A binder for this site on a 14-3-3 domain-containing protein faces a mixed chemical problem: it has to cover aromatic and aliphatic side chains on a helical surface while accommodating the acidic and basic residues among them. The binder here was a nanobody. Every structure and effect below was computed from a modelled interface, and none was measured.

Target sequence: MKGDYYRYIAEFSTGEKRNKAADNADQAYKDATNIAQSELQVTHPIRLGLALNYSVFYYEVLNQPEEACKMARKAFEDAIAELDNVSEDSYKDSTLIMQLLRDNLTLWTSDQDGGDGAA

Starting nanobody: ELQLVESGGGLVQAGGSLTVSCAASGDISSIVSIGWSRQAPGKERELVAEIILGEVIKYADTVKGRFTISRDNAKNTLYLQMNSLKPEDTAMYYCAAKAYDDDGGREEHWGQGTQVTVSG

Structure prediction before any mutation:
């Protein structure tokens, strides 16, 4: 995944090099997301896996935990709504990636709740 | 082999409360969702409550605010606490699970059911 390559570079780089790699990763993830949303069902493992990786990029590289949670939550909830319609060939893979999205949301929202919930 | 065994059904007066249980055994790690469905005589089965991926809970509109689904992971047991029972809640209550099989395909598993009868 092209976005994953640039995410990796951003994680191990600093300063201007990191900023450029992060921008490249963000654009690559956006392009892949547009394609996945137009061509794949919300339950497709490739679409779910992309949402997982992009949400991790938001959380760990862009330091935007609220947007990371929003992205992961939307992918999870859209897939839940269509879970009865998932193809048999994809059922296990899709549900495993959904579990990963749920696990990240649990971890990430407990960090936000640990902020005592003040506005 | 995933097995589901319901218990706790019985006769209860309108306005009363009852808890039914579902003990899960066998290949429980493959469960994607587990919940309760009911079937009154001459009617189709309807979903009552479901826990999806251990987290997302759904209720039928007819039971919201009166029924609570929960699970005890240490005992592999699913519960349905039914409060403010009405005669229309009379039905056979089935525990049901959606799971993936060894090939990654979809399976459904059903228990034998437990009868809940609400009188008065």
């Amino acid at each position: 995944m092209k976005g994953d390559y640039y995410r990796y570079i951003a994680e191990f780089s600093t300063g201007e090099k990191r900023n450029k790699a992060a921008d490249n990763a963000d654009q690559a993830y956006k392009d892949a997301t547009n394609i996945a949303q137009s061509e794949l069902q919300v339950t497709h493992p490739i679409r779910l896996g992309l949402a997982l990786n992009y949400s991790v990029f938001y959380y760990e590289v862009l330091n935007q935990p609220e947007e990371a949670c929003k992205m992961a939550r939307k992918a999870f909830e859209d897939a839940i709504a269509e879970l009865d319609n998932v193809s048999e060939d994809s059922y296990k893979d899709s549900t495993l990636i959904m579990q990963l999205l749920r696990d990240n949301l649990t971890l990430w929202t407990s960090d936000q709740d640990g902020g005592d919930g003040a506005a | 082999e995933l097995q589901l065994v319901e218990s706790g059904g019985g006769l209860v007066q309108a306005g009363g409360s009852l808890t039914v249980s579902c003990a899960a055994s066998g290949d429980i790690s493959s469960i994607v969702s587990i919940g309760w469905s009911r079937q009154a005589p001459g009617k189709e089965r309807e979903l009552v409550a479901e826990i999806i991926l251990g987290e997302v809970i759904k209720y039928a509109d007819t039971v919201k605010g009166r029924f609570t689904i929960s699970r005890d992971n240490a005992k592999n047991t699913l519960y349905l606490q039914m409060n403010s029972l009405k005669p229309e809640d009379t039905a056979m209550y089935y525990c049901a699970a959606k799971a993936y099989d060894d090939d990654g395909g979809r399976e459904e598993h059903w228990g034998q059911g437990t009868q809940v009868t609400v009188s008065g």

Numbering is sequential along each chain, with no antibody scheme. Mutated residues always belong to the nanobody, and the residues they contact to the target. The starting design served as the first running best.

Round 1 changed Val56 to Tyr in CDR2 and Tyr100 to Ile in CDR3. The valine had rested on the target's Phe76 and Ile80, the tyrosine on Tyr91 and Lys92. By the model's reckoning, the variant was a weaker binder than the running best. It could not be placed with confidence, so the cause remained unclear.

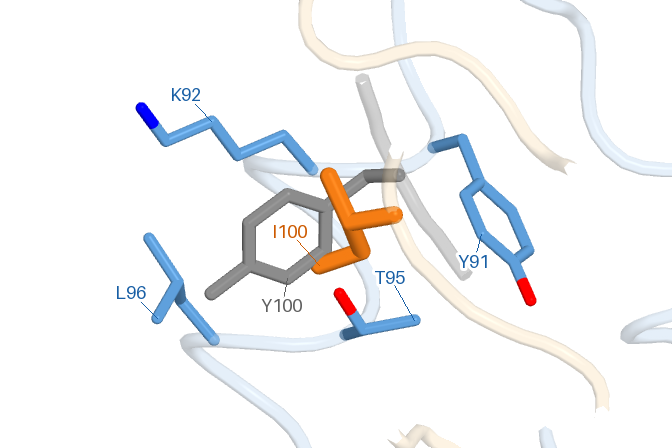
Tyr100 to Ile near target Tyr91 and Lys92, with the old side chain gray, the new one orange and target residues blue. In every panel, a dashed line is a polar contact in that particular model; a bond that most other predictions lack is treated as absent in the text.

Round 2 paired Ile52 to Met with Arg106 to Val. Ile52 had touched Ile80, while Arg106 lay against Tyr91 and hydrogen-bonded to the target backbone at Leu83, Asp84 and Val86. Basically, the pair pushed predicted binding far downward. No reliable pose emerged, but a valine side chain cannot donate hydrogen bonds, which plausibly contributed.

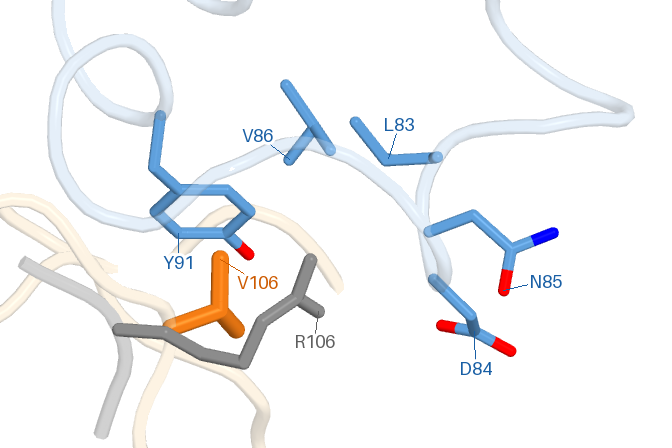
Arg106 to Val, laid onto the earlier pose, with target Leu83, Asp84, Val86 and Tyr91.

Round 3 took Val32 to Ala in CDR1 and Gly104 to Asp in CDR3. Val32 had sat against Tyr91 and Thr95, and Gly104 had shared a main-chain hydrogen bond with Lys92. For this variant, expected binding was much weaker than the running best's. Its placement was uncertain; alanine may have left a gap, or aspartate may have hindered the close backbone approach.

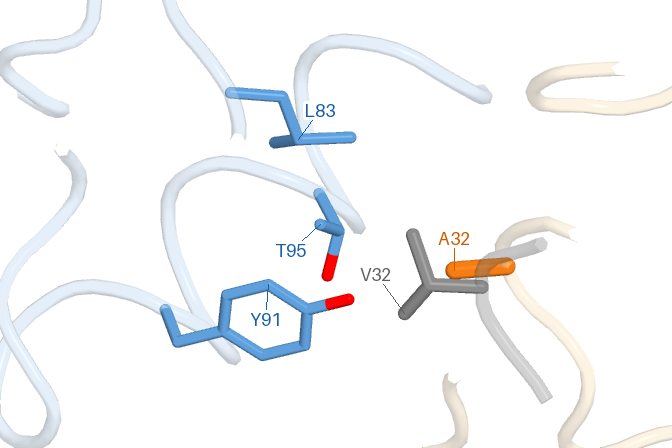
Val32 to Ala beside target Leu83, Tyr91 and Thr95.

Round 4 made Glu55 to Arg and Asp101 to Gln. Glu55 had leaned on the target's Arg102, whereas Asp101 had no steady partner. With these mutations, recognition of the target was predicted to improve, and the variant became the running best. Arg55 lay across Phe76 and Arg102 and hydrogen-bonded to Thr106, while Gln101 grazed Lys92. Arginine's longer reach may have helped, though so might removing the charge at 101.

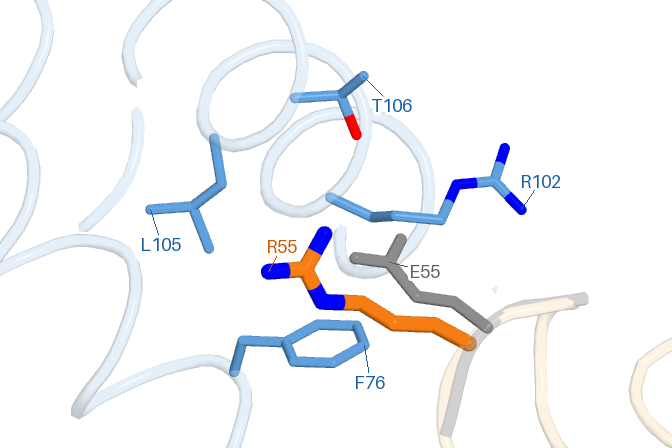
Glu55 to Arg among target Phe76, Arg102 and Thr106.

Round 5 tried Leu53 to Phe and Tyr100 to Pro. Leu53 had contacted Phe76, Met98 and Gln99, its backbone hydrogen-bonding to Arg102; Tyr100 had covered Tyr91, Lys92 and Leu96. The calculation placed the variant below the running best. Phe53 spread onto Ile80 and Thr95 as well, but Pro100 only brushed Thr95 and Gln99. The pose shifted, parting nanobody Val32 from Tyr91 and breaking the salt bridge from nanobody Lys98 to Asp84, losses that may have outweighed the added packing.

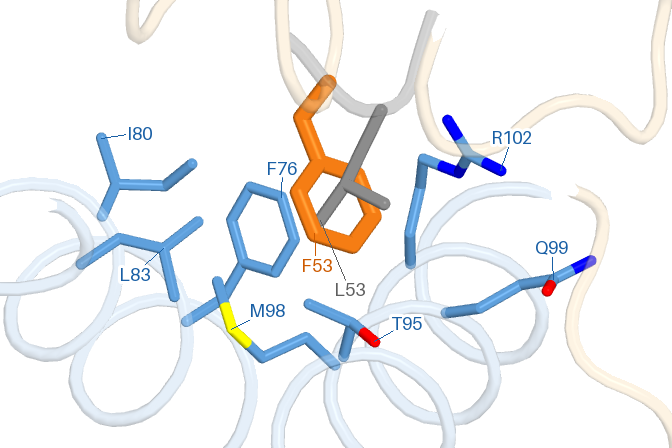
Leu53 to Phe with target Phe76, Ile80, Thr95, Met98 and Gln99.

Round 6 changed Arg55 to Phe and Gln101 to Tyr. Arg55 had engaged Phe76, Arg102 and Thr106, and Gln101 had just reached Lys92. As the model saw it, this was a far weaker binder than the running best. No dependable structure resulted, although phenylalanine could not have kept the side-chain hydrogen bond to Thr106.

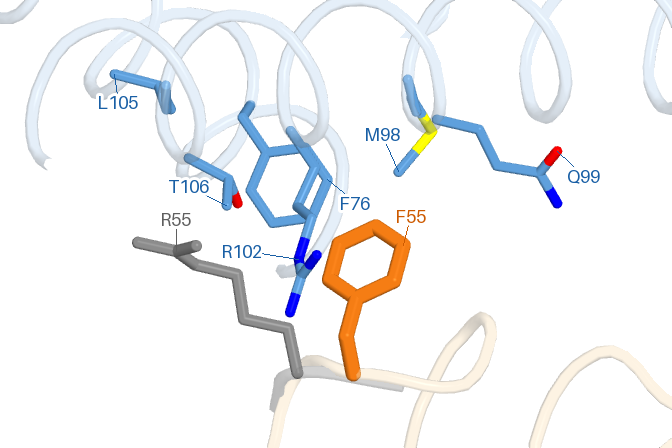
Arg55 to Phe near target Phe76, Arg102 and Thr106.

Round 7 combined Val32 to Asn, at the contact with Tyr91 and Thr95, and Gln101 to Asn, at the fringe of Lys92. Together they drove computed binding sharply downward, leaving the pose unresolved. I suspected the cost of putting a polar amide where valine had offered a nonpolar surface.

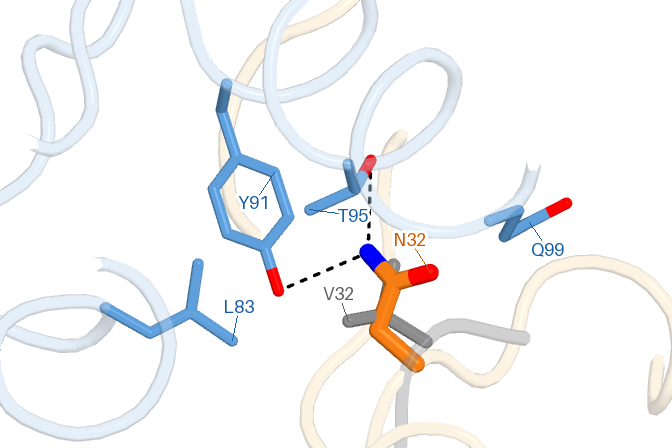
Val32 to Asn beside target Tyr91 and Thr95.

Round 8 made Gly54 to Tyr, Val56 to Leu and Tyr100 to Thr. Gly54 had skimmed Arg102, Val56 had met Ile80, and Tyr100 had lain over Tyr91, Lys92 and Leu96. Binding was expected to be far weaker than the running best's. With three mutations and no trustworthy pose, crowding in CDR2 was only a guess.

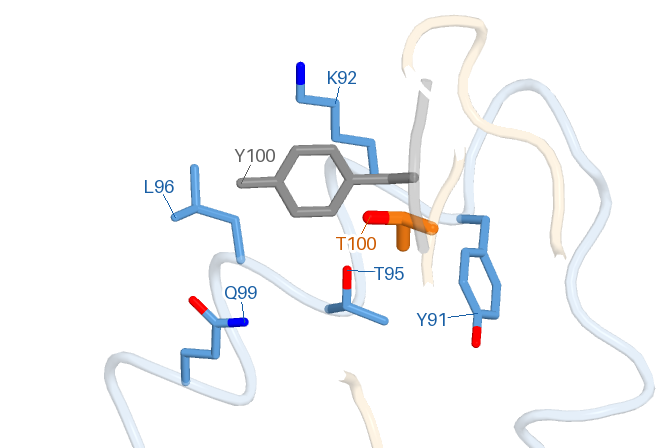
Tyr100 to Thr with target Tyr91, Lys92 and Leu96.

Round 9 introduced Val32 to Tyr, Ile52 to Thr and Gly104 to Gln. Val32 had touched Tyr91 and Thr95, Ile52 had touched Ile80, and Gly104 had bonded to the backbone of Lys92. With all three made, modelled recognition deteriorated severely. The nanobody found no convincing position, and either added bulk at 32 and 104 or lost hydrophobic surface at 52 could have been responsible.

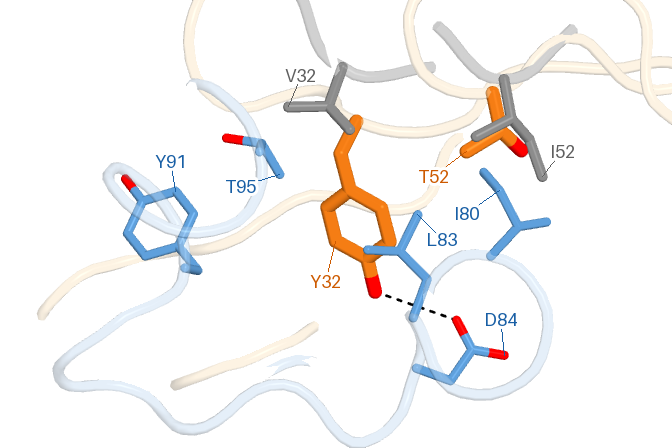
Val32 to Tyr and Ile52 to Thr near target Ile80, Tyr91 and Thr95.

Round 10 brought together Leu53 to Phe, Arg55 to Glu and Tyr100 to Pro. Leu53 had contacted Phe76, Met98, Gln99 and Arg102; Arg55 had reached Phe76, Arg102 and Thr106; Tyr100 had covered Tyr91, Lys92 and Leu96. The prediction placed this variant above the running best, which it replaced. Phe53 nestled among Phe76, Ile80, Thr95, Met98 and Gln99, Glu55 formed a salt bridge with Arg102, and Pro100 sat on Tyr91 and Lys92. Nanobody Lys58 and Gly104 gained hydrogen bonds to the backbones of Ile80 and Tyr91, respectively.

Only position 55 distinguished this variant from that of round 5, so glutamate was preferred to arginine alongside Phe53 and Pro100, probably because it complemented the charge of Arg102. Since arginine had been part of the gain in round 4, either that preference depended on context or the earlier gain came from Gln101.

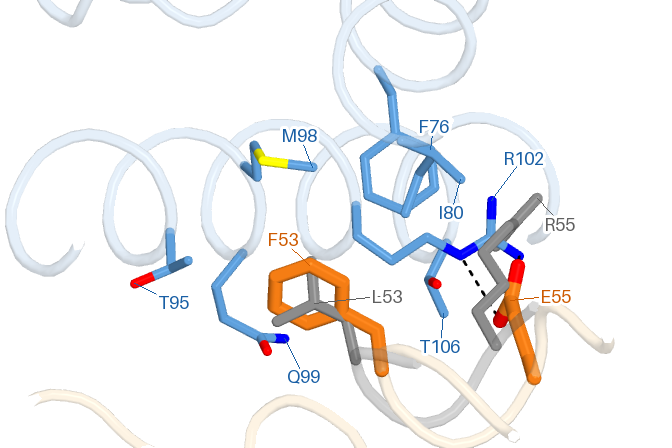
Leu53 to Phe and Arg55 to Glu with target Phe76, Ile80, Met98 and Arg102.

Round 11 changed Val32 to Leu, Glu55 to Trp and Pro100 to Tyr. Val32 and Pro100 had both contacted Tyr91, and Glu55 had paired with Arg102. By the model's estimate, the variant bound far more weakly than the running best. Its geometry was uncertain, but tryptophan could not form the salt bridge, and the larger residues may have crowded Tyr91.

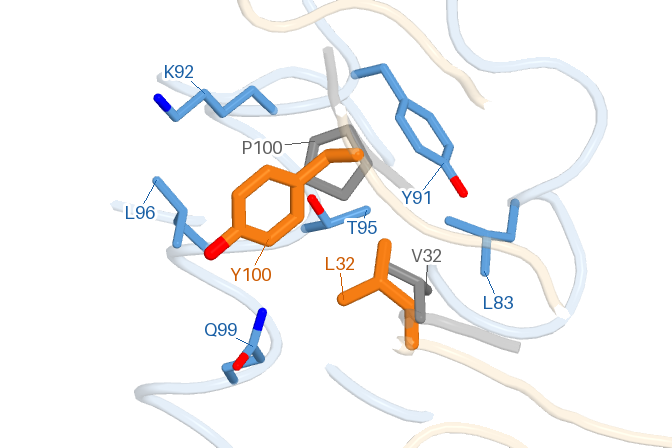
Pro100 to Tyr and Val32 to Leu around target Tyr91, Lys92 and Thr95.

Round 12 made Gln101 to Glu and Asp102 to Tyr, at CDR3 positions that had only brushed Lys92. In essence, they pushed predicted binding downward. Both new residues still only brushed it. Farther off, nanobody Glu55 lost its hold on Arg102 and nanobody Lys58 its bond to Ile80, although the Phe53 backbone gained a hydrogen bond to Arg102. The cost therefore seemed indirect.

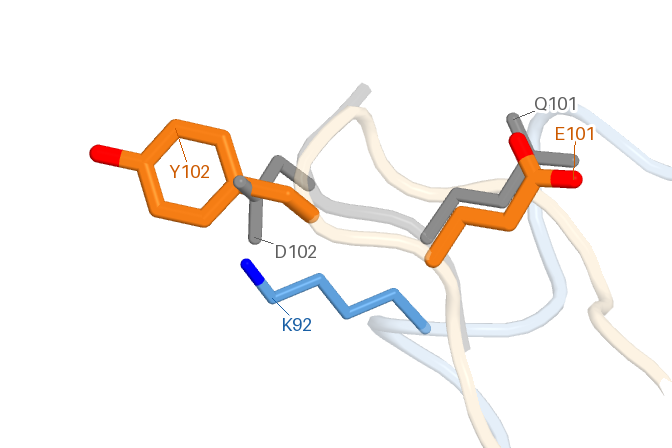
Asp102 to Tyr and Gln101 to Glu beside target Lys92.

Round 13 paired Ala99 to Tyr with Gly104 to Asp. Ala99 had lightly touched Tyr91, and Gly104 had made main-chain hydrogen bonds with Tyr91 and Lys92. For this variant, expected binding fell far short of the running best's. No pose was credible; perhaps CDR3 lacked room for one or both larger residues.

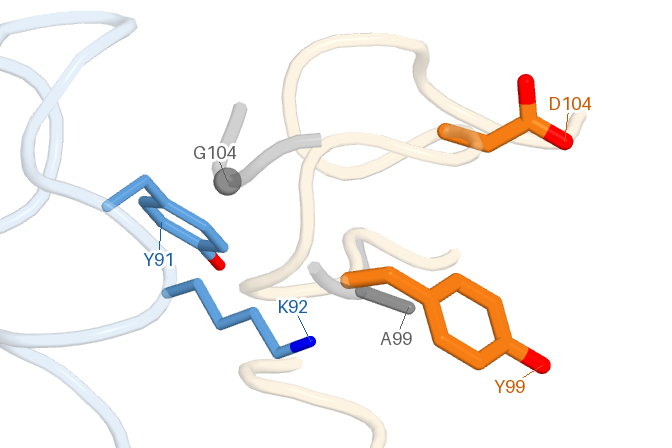
Gly104 to Asp and Ala99 to Tyr, laid onto the earlier pose, with target Tyr91 and Lys92.

Round 14 combined Lys58 to Tyr with Gly104 to Asp. Both old residues had bonded to the target backbone, Lys58 at Ile80 and Gly104 at Tyr91 and Lys92. Once they were replaced, recognition was predicted to deteriorate greatly. The model settled on no clear arrangement, and disruption of either backbone contact was a possible cause.

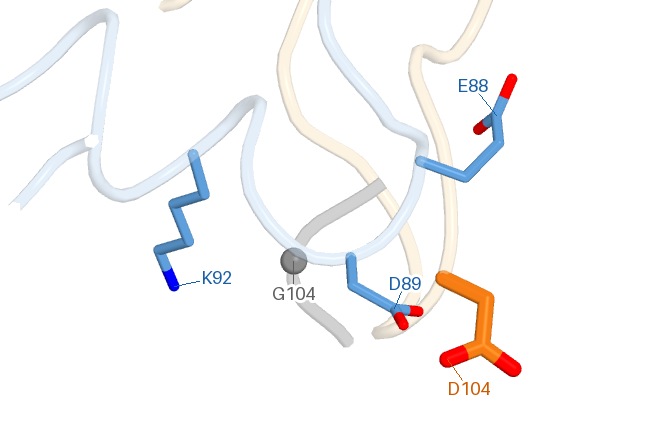
Gly104 to Asp, laid onto the earlier pose, near target Glu88, Asp89 and Lys92.

Round 15 took Val32 to Glu and Gly104 to His, altering the packing against Tyr91 and Thr95 and the backbone pairing with Tyr91 and Lys92. The calculation put the variant far below the running best, without a reliable pose. Burying a carboxylate at 32 would probably be costly, and position 104 may have had no space for a side chain.

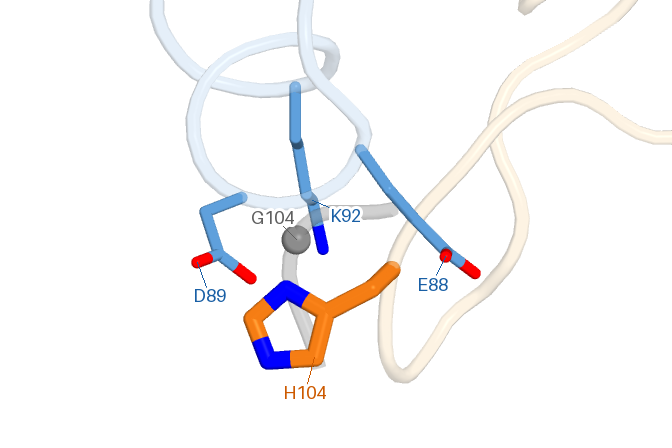
Gly104 to His near target Glu88, Asp89 and Lys92.

Round 16 made Val56 to Tyr, Pro100 to Ile and Asp102 to Glu. Val56 had rested on Ile80 and Pro100 on Tyr91 and Lys92, while Asp102 had grazed Lys92. The model judged this a much weaker binder than the running best and could not position it confidently. Tyr56 and Ile100 had also appeared together in round 1, suggesting that at least one fitted poorly.

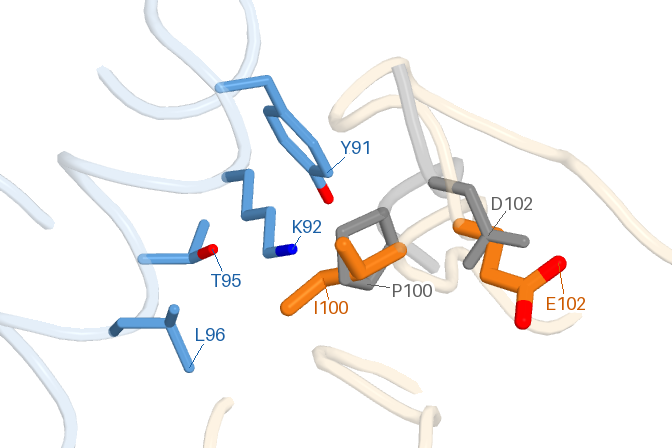
Pro100 to Ile and Asp102 to Glu with target Tyr91, Lys92, Thr95 and Leu96.

Round 17 changed Ile28 to Thr in CDR1 and Gln101 to Gly. Ile28 had made no lasting contact, and Gln101 only a marginal one with Lys92. Basically, the pair moved predicted binding upward, and the variant became the running best. Neither new residue steadily touched the target, and the hydrogen bonds from nanobody Lys58 to Ile80 and Gly104 to Tyr91 disappeared. The contacts did not explain the gain.

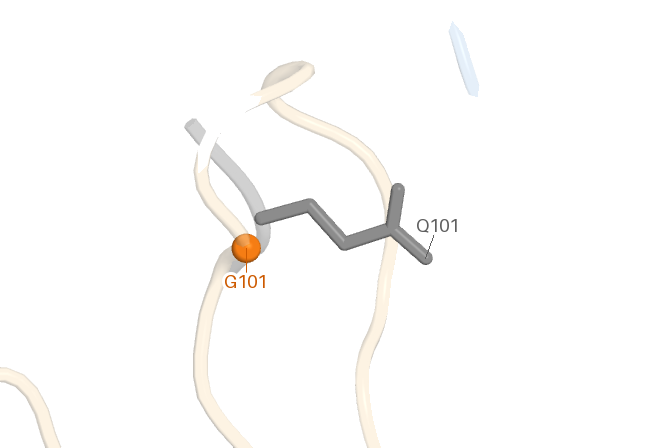
Gln101 to Gly, with no target residue close enough to be drawn.

Round 18 tried Gly54 to Pro and Ala99 to Ser. Gly54 now had no steady partner, and Ala99 had scarcely reached Tyr91. The variant's expected binding was far weaker than the running best's. Ser99 remained marginal, while Pro54 lay against Arg102 and nanobody Glu55 lost its packing there. Proline may have distorted a turn that relied on glycine's flexibility.

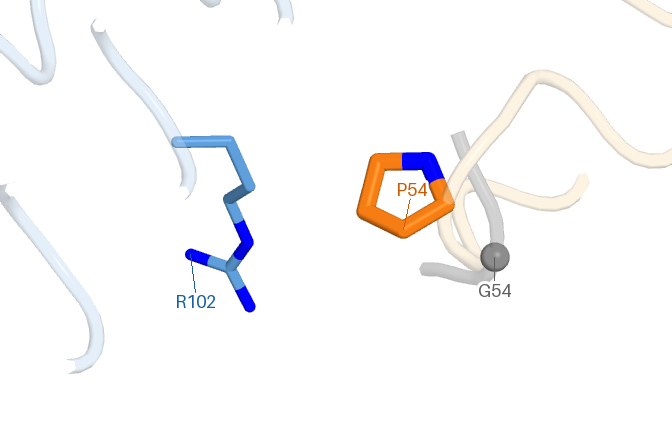
Gly54 to Pro beside target Arg102.

Round 19 paired Glu55 to Gln with Arg106 to Ile. Glu55 had salt-bridged to Arg102; Arg106 had lain on Tyr91, bonding to the backbone of Leu83 and, through its own backbone, to Glu88. With both mutations made, predicted recognition deteriorated steeply. No firm pose emerged, but losing the charge pair and arginine's hydrogen-bond donors was a likely explanation.

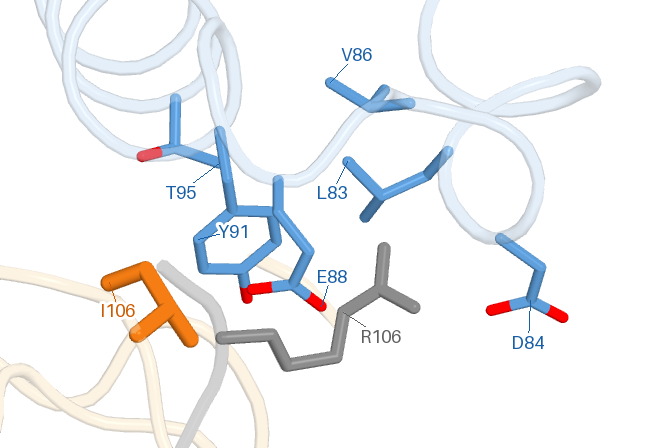
Arg106 to Ile, laid onto the earlier pose, with target Leu83, Glu88 and Tyr91.

The best design overall came from round 17 and differed from the start by Ile28 to Thr, Leu53 to Phe, Tyr100 to Pro and Asp101 to Gly. Its predicted binding was far better than the start's, with moderate confidence in the modelled interface.

Final nanobody: ELQLVESGGGLVQAGGSLTVSCAASGDTSSIVSIGWSRQAPGKERELVAEIIFGEVIKYADTVKGRFTISRDNAKNTLYLQMNSLKPEDTAMYYCAAKAPGDDGGREEHWGQGTQVTVSG

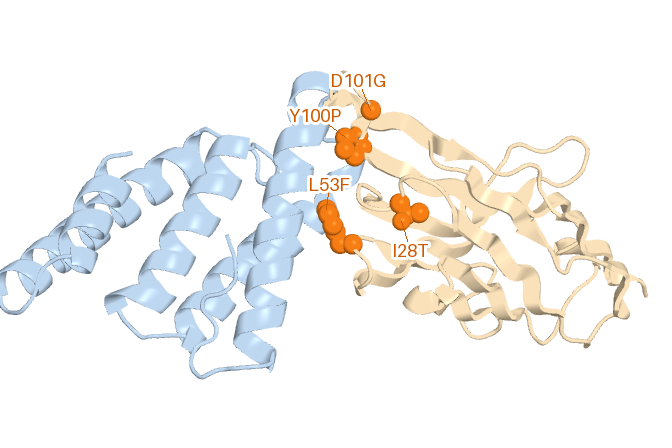
The final complex, with the target pale blue, the nanobody pale orange and side chains that differ from the start as orange spheres.

For this target, the predictions favored a hydrophobic CDR2 face with an acid at its edge. Nanobody Phe53 spanned the patch around the target's Phe76, Ile80 and Met98, Ile52 and Val56 added aliphatic cover on Ile80, and Glu55 paired with the target's Arg102. Around the target's Tyr91, they favored compact nonpolar residues, Val32 and Pro100, along with Gly104 for backbone pairing with Lys92 and Arg106 for packing and hydrogen bonds to the target's main chain. Phe53 and Pro100 were favored as a set with Glu55, and not with Arg55.

The predictions argued against resizing Val32 or making it polar, replacing glycine at 54 or 104, putting an aromatic ring at 55 or 56, and exchanging Arg106 for a branched hydrophobe. Each of those mutations came with others, so these cautions rest on recurring patterns, the most often repeated being those at Val32 and Gly104.